Fitting a helical minibinder to an ECF sigma factor

How can a small protein cover a long helical surface where oily side chains lie among charged ones? Burying nonpolar groups is generally favorable, but burying a charge without a partner is costly. The surface here belongs to an RNA polymerase sigma-70 factor of the ECF subfamily, from Sphingobacteriaceae. All structures and outcomes below are computed by a structural model, plausible but untested by experiment.

The target sequence is: MEVVAKNWDNKQLVEHLVEGDQLAFEFVVRQYSGDLLQRAFQWTKDQHQAADLVQDVLLDLWERHSNLQVTASLQGYLYSMLKHRFLRLVSRSNLHEQAMSHLLQRMDQLQSSILDVMAASDLQQTLSAVVDRLPENMRKIFVLRNEDYTLREIAQALGLAEQTVKSYHSELNRRIKEAILAKHPDISHSLLVLIIAKLMEN

The starting binder, an 83-residue minibinder with two helices, is: SDIDELIDFVEENYEELEKIYQKFAKLAERVEEEAEDDDDDDDDDNEEMLKKLKKILKDLREILEELKEFLKELEKEREEEEQ

This is the structural model for those sequences.
Amino acid sequence: MEVVAKNWDNKQLVEHLVEGDQLAFEFVVRQYSGDLLQRAFQWTKDQHQAADLVQDVLLDLWERHSNLQVTASLQGYLYSMLKHRFLRLVSRSNLHEQAMSHLLQRMDQLQSSILDVMAASDLQQTLSAVVDRLPENMRKIFVLRNEDYTLREIAQALGLAEQTVKSYHSELNRRIKEAILAKHPDISHSLLVLIIAKLMEN
Amino acid sequence: SDIDELIDFVEENYEELEKIYQKFAKLAERVEEEAEDDDDDDDDDNEEMLKKLKKILKDLREILEELKEFLKELEKEREEEEQ
């Protein structure tokens, strides 16, 4: 049972939280408290206020576990809770709170779409392993593409015909897709497009 | 003051979303380039992702504009408090 907690993906973790699983809650506290505290401190400029905000968020999570409505990621859900609580702390009027709370809610509604795009970065280790095994010309094309050179510019830089670079680029993309699908067979094809487009980002 | 803290909070949310907007704009450009360079079955996947990215960009731009207007109102209120 303890081993299962270490291997939970985000969806599984939320499902266990909804069921009232104390190990899932302890995992969330361990994994997210530091990040939440750092962000809260950036806003409050006060260590005690930051700790109180984070404690309130985690307590609310536990008290509301059966009614969680996480549509994207738990990290985003917790961050949204933290933003709303800070807003309430600093608002001088109901008008300020209502105006900004409405905007935060609209940002929350975008969260699932944003998370789908941002989840591409979680495959960076798989991508790195594939790139390391590429033939040298394919690896050079990968690196230059990642630096935003066009295939025409890459052809000039490498002294190759454009059609040759296009062929290597297509084969490179095929190998990347196959390697990612081998490790993550349920990944959406739209997300694969994003991974290829984002390649080794930031 | 509380108004200063609220202004800083709104500015940070604006900057966060603007960075996300720029990332998605660059990704949409890259997806368009991949679709032009690739002539196979991936065209449907590229078009689907591009549509999703363009919708996200539109929604982000609308929120960014509203945050900017709210920030202007808060800055005006801060000026009134300094008098």
């Amino acid at each position: 049972m303890e081993v299962v907690a270490k291997n939970w993906d985000n969806k599984q973790l939320v499902e266990h939280l909804v069921e009232g699983d104390q190990l899932a809650f302890e995992f969330v506290v361990r994994q997210y408290s530091g990040d939440l505290l750092q962000r809260a401190f950036q806003w409050t400029k006060d260590q005690h206020q930051a700790a109180d905000l984070v404690q309130d968020v985690l307590l609310d999570l536990w008290e509301r576990h059966s009614n969680l409505q996480v549509t994207a990621s738990l990290q985003g859900y917790l961050y949204s809770m933290l933003k709303h609580r800070f807003l309430r702390l600093v608002s001088r009027s109901n008008l300020h709170e209502q105006a900004m709370s409405h905007l935060l809610q609209r940002m929350d509604q975008l969260q699932s779409s944003i998370l789908d795009v941002m989840a591409a970065s979680d495959l960076q280790q798989t991508l790195s392993a594939v790139v390391d095994r590429l033939p040298e010309n394919m690896r050079k094309i990968f690196v230059l593409r990642n630096e935003d050179y066009t295939l025409r510019e890459i052809a000039q830089a490498l002294g190759l015909a454009e059609q040759t670079v296009k062929s290597y680029h297509s084969e490179l993309n095929r190998r990347i897709k196959e390697a990612i699908l081998a490790k993550h067979p349920d990944i959406s094809h739209s997300l694969l497009v994003l991974i290829i487009a984002k390649l080794m980002e930031n | 003051s509380d108004i200063d803290e609220l202004i800083d909070f709104v500015e940070e949310n604006y900057e966060e979303l603007e960075k996300i907007y720029q990332k998605f704009a660059k990704l949409a450009e890259r997806v368009e380039e991949e679709a032009e360079d690739d002539d196979d079955d991936d065209d449907d996947d590229n078009e689907e992702m591009l549509k999703k990215l363009k919708k996200i960009l539109k929604d982000l731009r609308e929120i960014l504009e509203e945050l900017k207007e709210f920030l202007k109102e808060l800055e005006k209120e801060r000026e009134e408090e300094e008098q």

Each design is made from the running best, initially this starting binder, and compared with it. Substitutions always refer to the binder.

Suppose R30E and N46L are introduced. What happens to binding? Probably little changes. Binder Arg30, in the first helix, pairs with target Asp148 and hydrogen-bonds to the Arg145 backbone, whereas glutamate only grazes Lys198. Position 46 goes from brushing target Val193 to no lasting contact. The pose shifts and three other salt bridges disappear, suggesting that this charged patch contributes little. Neither substitution is kept.

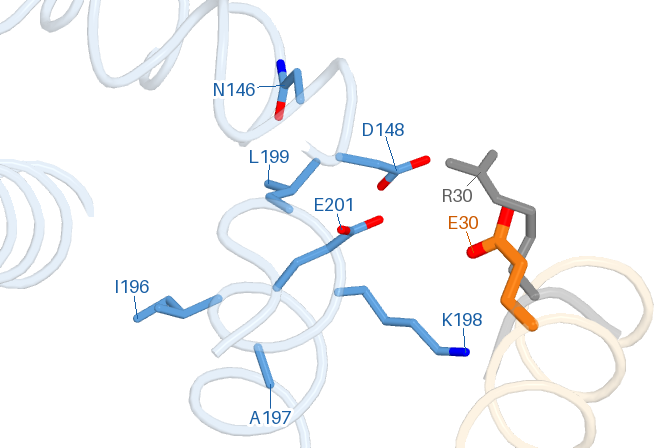
R30E near target Asp148 and Lys198, with the old side chain gray, the new one orange and target residues blue. Only one of the repeated predictions is pictured each time, with dashes for its possible hydrogen bonds; the text counts only contacts that most of the models share.

Do D37E and D45E together increase binding, decrease it or leave it unchanged? It is predicted to be about unchanged. Lengthening binder Asp37, in the loop, removes its contacts with target Arg145 and Leu151. Glu45 still rests against target His189 but lacks aspartate's hydrogen bond. These polar links also seem dispensable, and the running best stands.

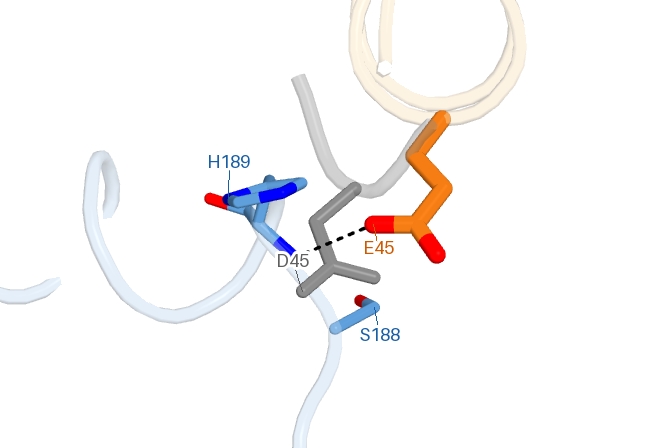
D45E beside target Ser188 and His189, with the old binder laid onto the new pose.

Is the E12T, E66W variant a stronger binder? No, it is predicted to be far weaker. In the running best, Glu12 hydrogen-bonds to target Trp43, and Glu66 lies against Leu103 while pairing with Arg106. Both acids are removed, but the variant has no reliable modelled pose, so its contacts cannot be read and neither substitution can be singled out.

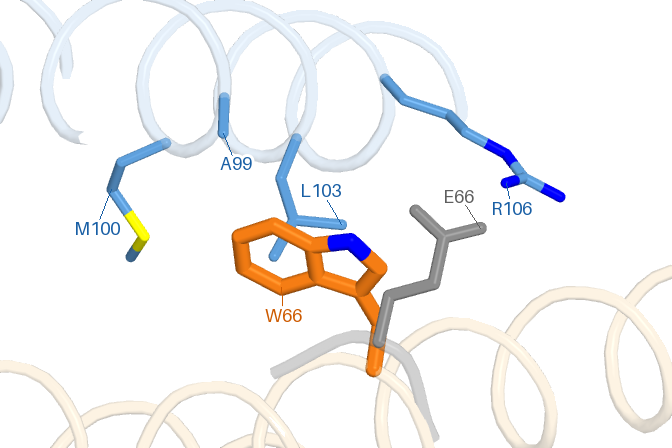
E66W near target Leu103 and Arg106.

Does F24M improve binding, or is it a liability? It is expected to improve binding. Binder Phe24, in the first helix, lies against target Ile114 and Val117; methionine retains only Ile114. The contacts do not explain the gain, though a flexible nonpolar chain may settle here more easily than a rigid ring. F24M enters the running best.

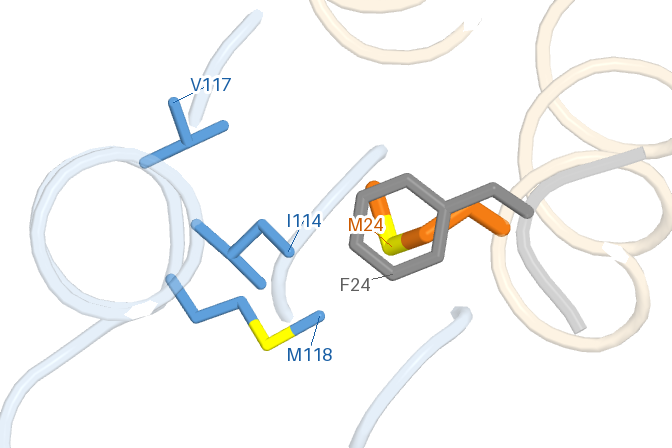
F24M among target Ile114, Val117 and Met118.

Should the combination of D2P and L74M be avoided? Yes, predicted binding drops. Binder position 2 only brushes target Val90 before and after, and methionine at 74 meets His96 just as leucine does. New contacts even form with target Ile114 and Met118, leaving the decline unexplained.

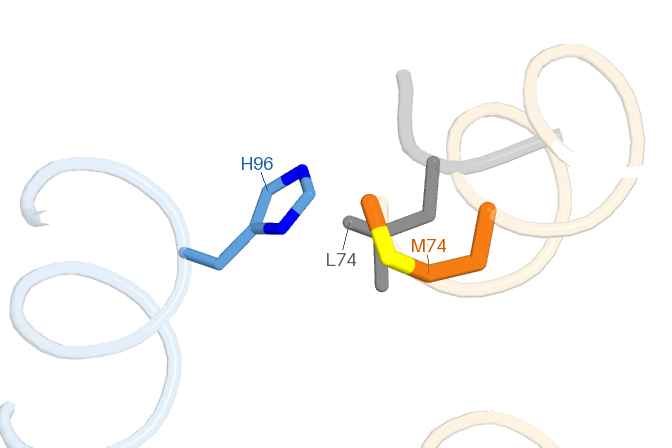
L74M beside target His96.

What would S1A with L67I do to binding? It would probably weaken. Binder position 1 goes from no stable contact to skimming target Leu89, Val90 and Arg92. In the second helix, Leu67 reaches target Met100 and Leu103, but isoleucine reaches only Leu103. Branching nearer the backbone may fit this spot poorly, although the paired change prevents a firm assignment.

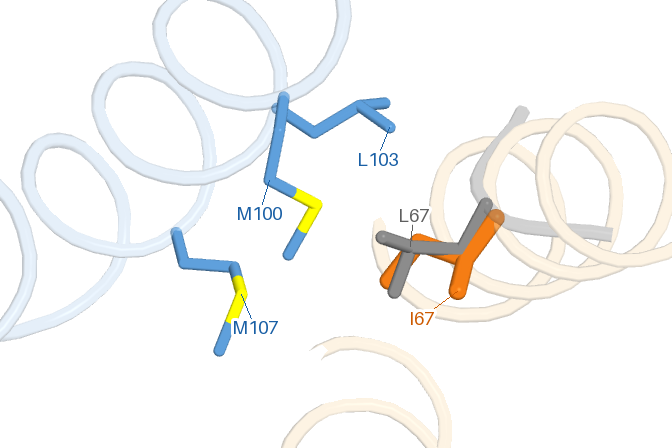
L67I near target Met100, Leu103 and Met107.

How should the effect of E5L with F70L be classified? As a predicted increase in binding. Binder Glu5 sits against target Val90, and leucine covers both Val90 and Thr44, plausibly a better match for a nonpolar neighbor than an acid. Position 70 gives up target His96 and Ala99 while keeping Met100, and binder Glu12 gains a salt bridge to Arg39. The credit cannot be divided, and both substitutions are carried forward.

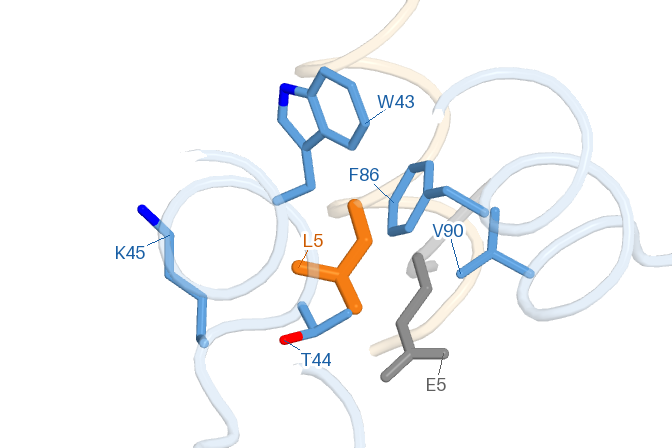
E5L near target Thr44, Phe86 and Val90.

Does the L5I, L17V variant bind more strongly? No, the prediction is weaker binding. Ile5 keeps target Val90 but trades Thr44 for Phe86, and Val17 meets Met107 as leucine does. Binder Phe9 exchanges target Leu104 for Leu87. Both new residues branch at the beta carbon, which helices tend to disfavor, so the cost may lie in shape or helix stability.

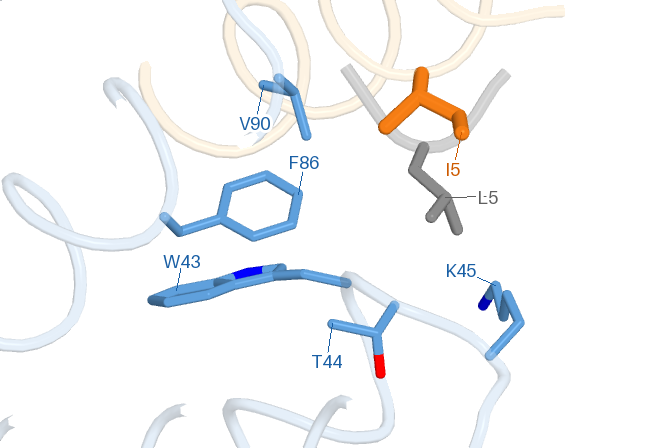
L5I near target Thr44, Phe86 and Val90.

Is L6W with E66D an improvement or a liability? It is predicted to be a serious liability. Binder Leu6 touches only target Val90, whereas tryptophan also reaches Leu87, Ser91, His96 and Met100 and hydrogen-bonds to the Val90 backbone. Asp66 preserves the contact with Leu103 and the Arg106 salt bridge, while binder Phe9 loses Leu104. The added contacts do not explain the result; the large ring may crowd the site, or the shorter acid may be strained.

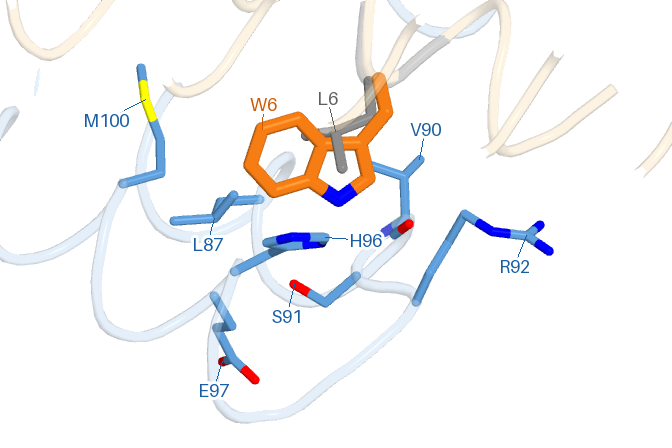
L6W near target Leu87, Val90, His96 and Met100, with the old binder laid onto the new pose.

Is there reason to avoid M24G with E66I? Yes, modelled binding falls sharply. Binder Met24, which now lies on target Val117 and Met118, becomes a glycine that hardly reaches Ile114. Ile66 stays on target Leu103 but cannot pair with Arg106. Lost packing, a looser helix and the missing salt bridge could each contribute.

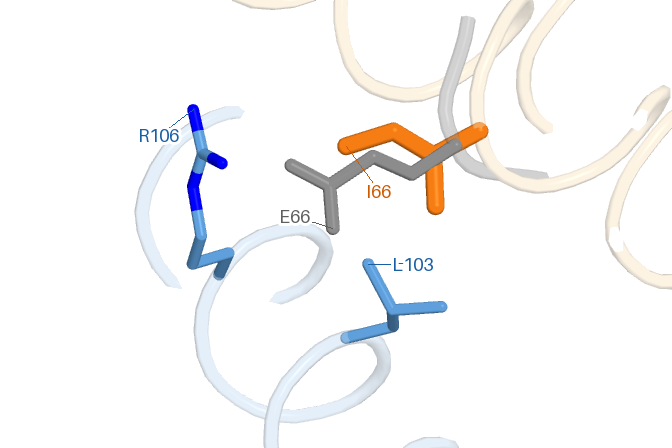
E66I beside target Leu103 and Arg106.

Suppose E66Y is introduced alone. How does binding respond? It would likely weaken greatly. Tyrosine keeps glutamate's contact with target Leu103 but loses the salt bridge to Arg106. This isolates binder position 66 and suggests that its charge matters. The earlier aspartate design keeps that bridge and still fares badly, so either side-chain length matters too or L6W is responsible there.

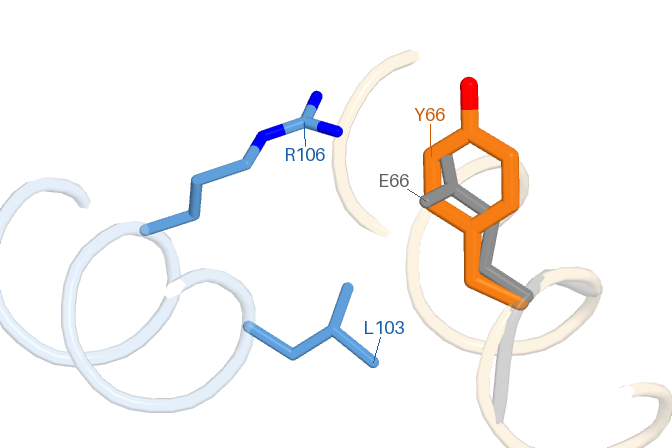
E66Y beside target Leu103 and Arg106, with the old binder laid onto the new pose.

Does L74Y raise binding, lower it or leave it alone? Predicted binding stays about level. Like leucine, tyrosine rests against target His96, and it adds a hydrogen bond to that residue's backbone. This end of the binder's second helix apparently has room for a ring, but the new bond may merely replace one to water. Leu74 stays.

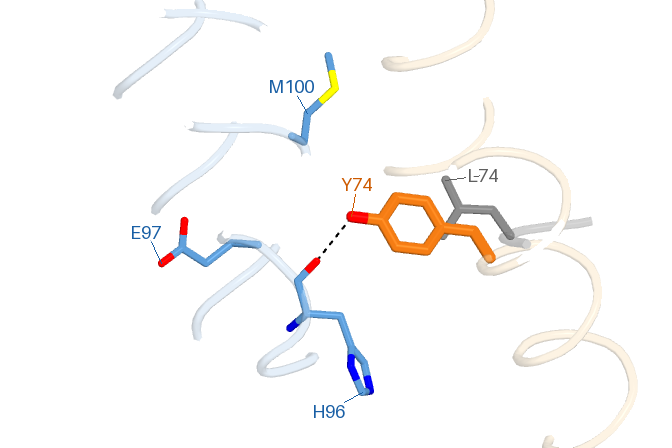
L74Y near target His96, Glu97 and Met100.

Is the L6F, L17N variant a stronger binder? Yes, according to the prediction. Binder position 6 extends from target Val90 alone to Leu87, Ser91, His96 and Met100 as well. Asn17 keeps leucine's contact with Met107, and binder Leu67 now reaches that methionine too. Phenylalanine may fill the hollow with less crowding than tryptophan, although its effect is not separated from that of L17N. Both join the running best.

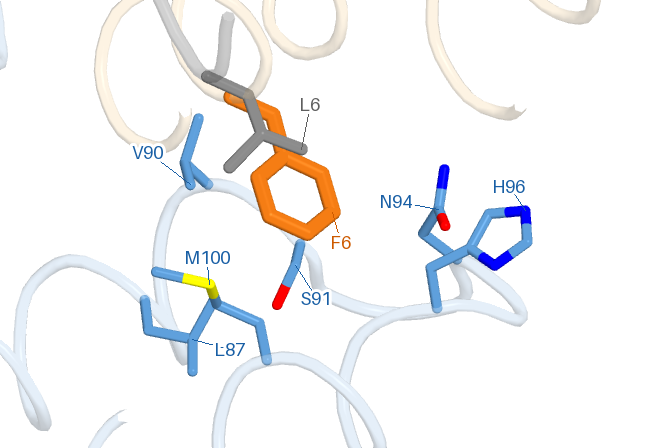
L6F among target Leu87, Val90, Ser91, His96 and Met100.

Does F6L with L60R help or hinder binding? It is expected to hinder it severely. Returning to leucine shrinks binder position 6's reach to target Val90 alone. Arg60 meets target Leu110 as Leu60 does, but brings a charge to a nonpolar partner. Contacts with target Ser113 and Met118 also vanish. Either substitution could account for the loss.

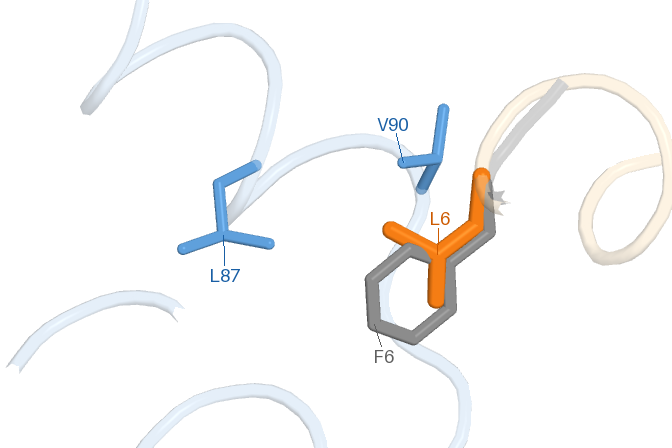
F6L near target Leu87 and Val90, with the old binder laid onto the new pose.

Should D2Q with D45E be avoided? Not necessarily, since the pair is predicted to be neutral. Gln2 retains aspartate's contact with target Val90 and adds a hydrogen bond to the Leu89 backbone, perhaps too exposed to matter. Binder position 45 has no persistent partner with either acid. The running best is unchanged.

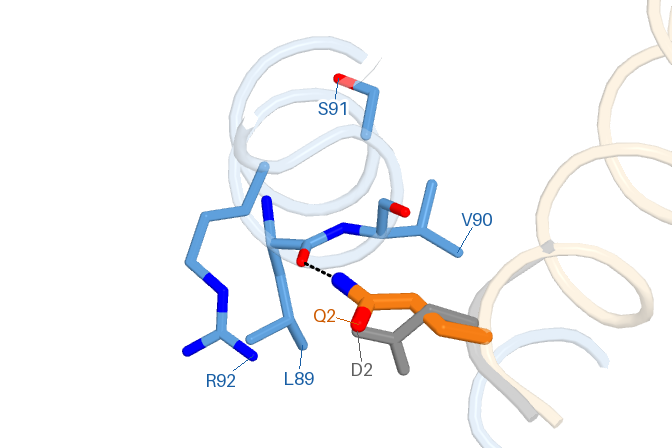
D2Q near target Leu89, Val90 and Arg92.

What would happen to binding with E33K? Probably very little. Binder Glu33 pairs with target Arg145 in the starting design, but in the running best it has no lasting contact, and neither does lysine. That likely explains why reversing the charge is tolerated, even though binder Lys23 slips off target Met118. E33K is not kept.

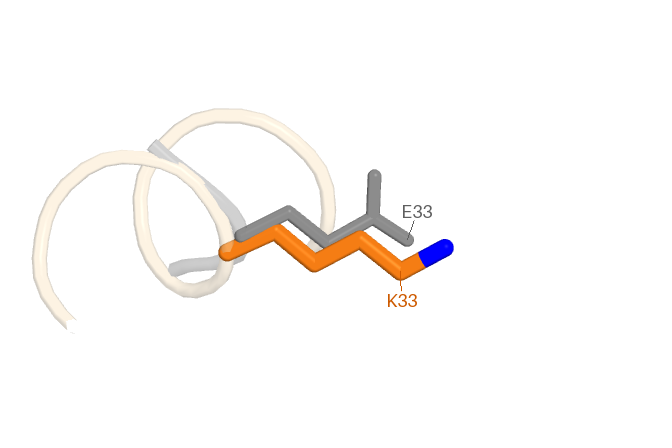
E33K, with no target residue close enough to be drawn.

Is binding increased, decreased or unchanged by F9L with L74P? It is predicted to decrease greatly. Binder Phe9 spans target Trp43, Lys83, Phe86, Met100 and Leu104. Leucine keeps Phe86 and Met100 and picks up Leu87, but loses the rest, and binder Glu16 loses its hydrogen bond to Tyr79. Pro74 still touches target His96, yet lacks the backbone hydrogen that a helix needs. An underfilled pocket and a distorted helix are both plausible causes.

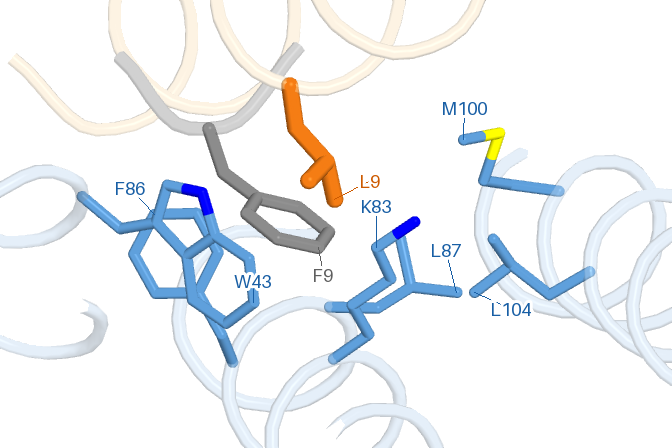
F9L among target Trp43, Lys83, Phe86, Met100 and Leu104.

Does the R30G, L70V variant bind more tightly? No, it is modelled to bind about as well. Binder Arg30 now only grazes target Gln125, so glycine sacrifices little contact. Leu70 lies against target His96 and Met100, whereas valine merely brushes His96, Ala99 and Leu103. Close packing at position 70 seems optional, and the running best stands.

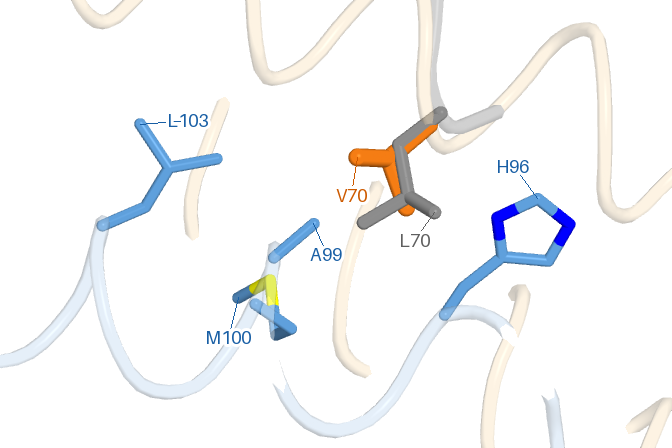
L70V near target His96, Ala99, Met100 and Leu103.

The best design overall carries E5L, L6F, L17N, F24M and F70L. It is predicted to bind far better than the starting binder, with a confidently modelled interface.

Its sequence is: SDIDLFIDFVEENYEENEKIYQKMAKLAERVEEEAEDDDDDDDDDNEEMLKKLKKILKDLREILEELKELLKELEKEREEEEQ

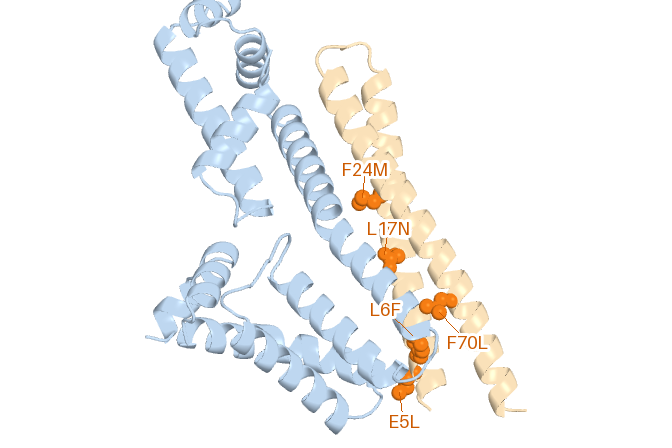
The final complex, with the target pale blue, the binder pale orange and side chains that differ from the start as orange spheres.

What, then, does this target want? The predictions favor a nonpolar face spread across both binder helices. On the first, that means leucine at 5 against target Val90, phenylalanine at 6 between Leu87, His96 and Met100, phenylalanine at 9 among Trp43, Phe86 and Leu104, and methionine at 24 near Met118. On the second, it means leucines at 60 and 67 against target Leu110, Met100 and Leu103. Of these preferences, only methionine at 24 rests on a single substitution.

The clearest polar preference is glutamate at binder position 66, paired with target Arg106; every design replacing it is predicted to be far weaker. Binder Glu12 and Glu16 supply further modelled salt bridges to target Arg39 and Lys83. Positions 30, 33, 37 and 45 appear forgiving, and 17 accommodates asparagine.

The predictions argue against removing the acid at 66 and, less directly, against shrinking the side chain at 6 or 9, placing glycine at 24, charging position 60, putting proline at 74, or swapping the leucines at 5 and 67 for isoleucine. They favor well-fitting side chains over extra contacts for their own sake.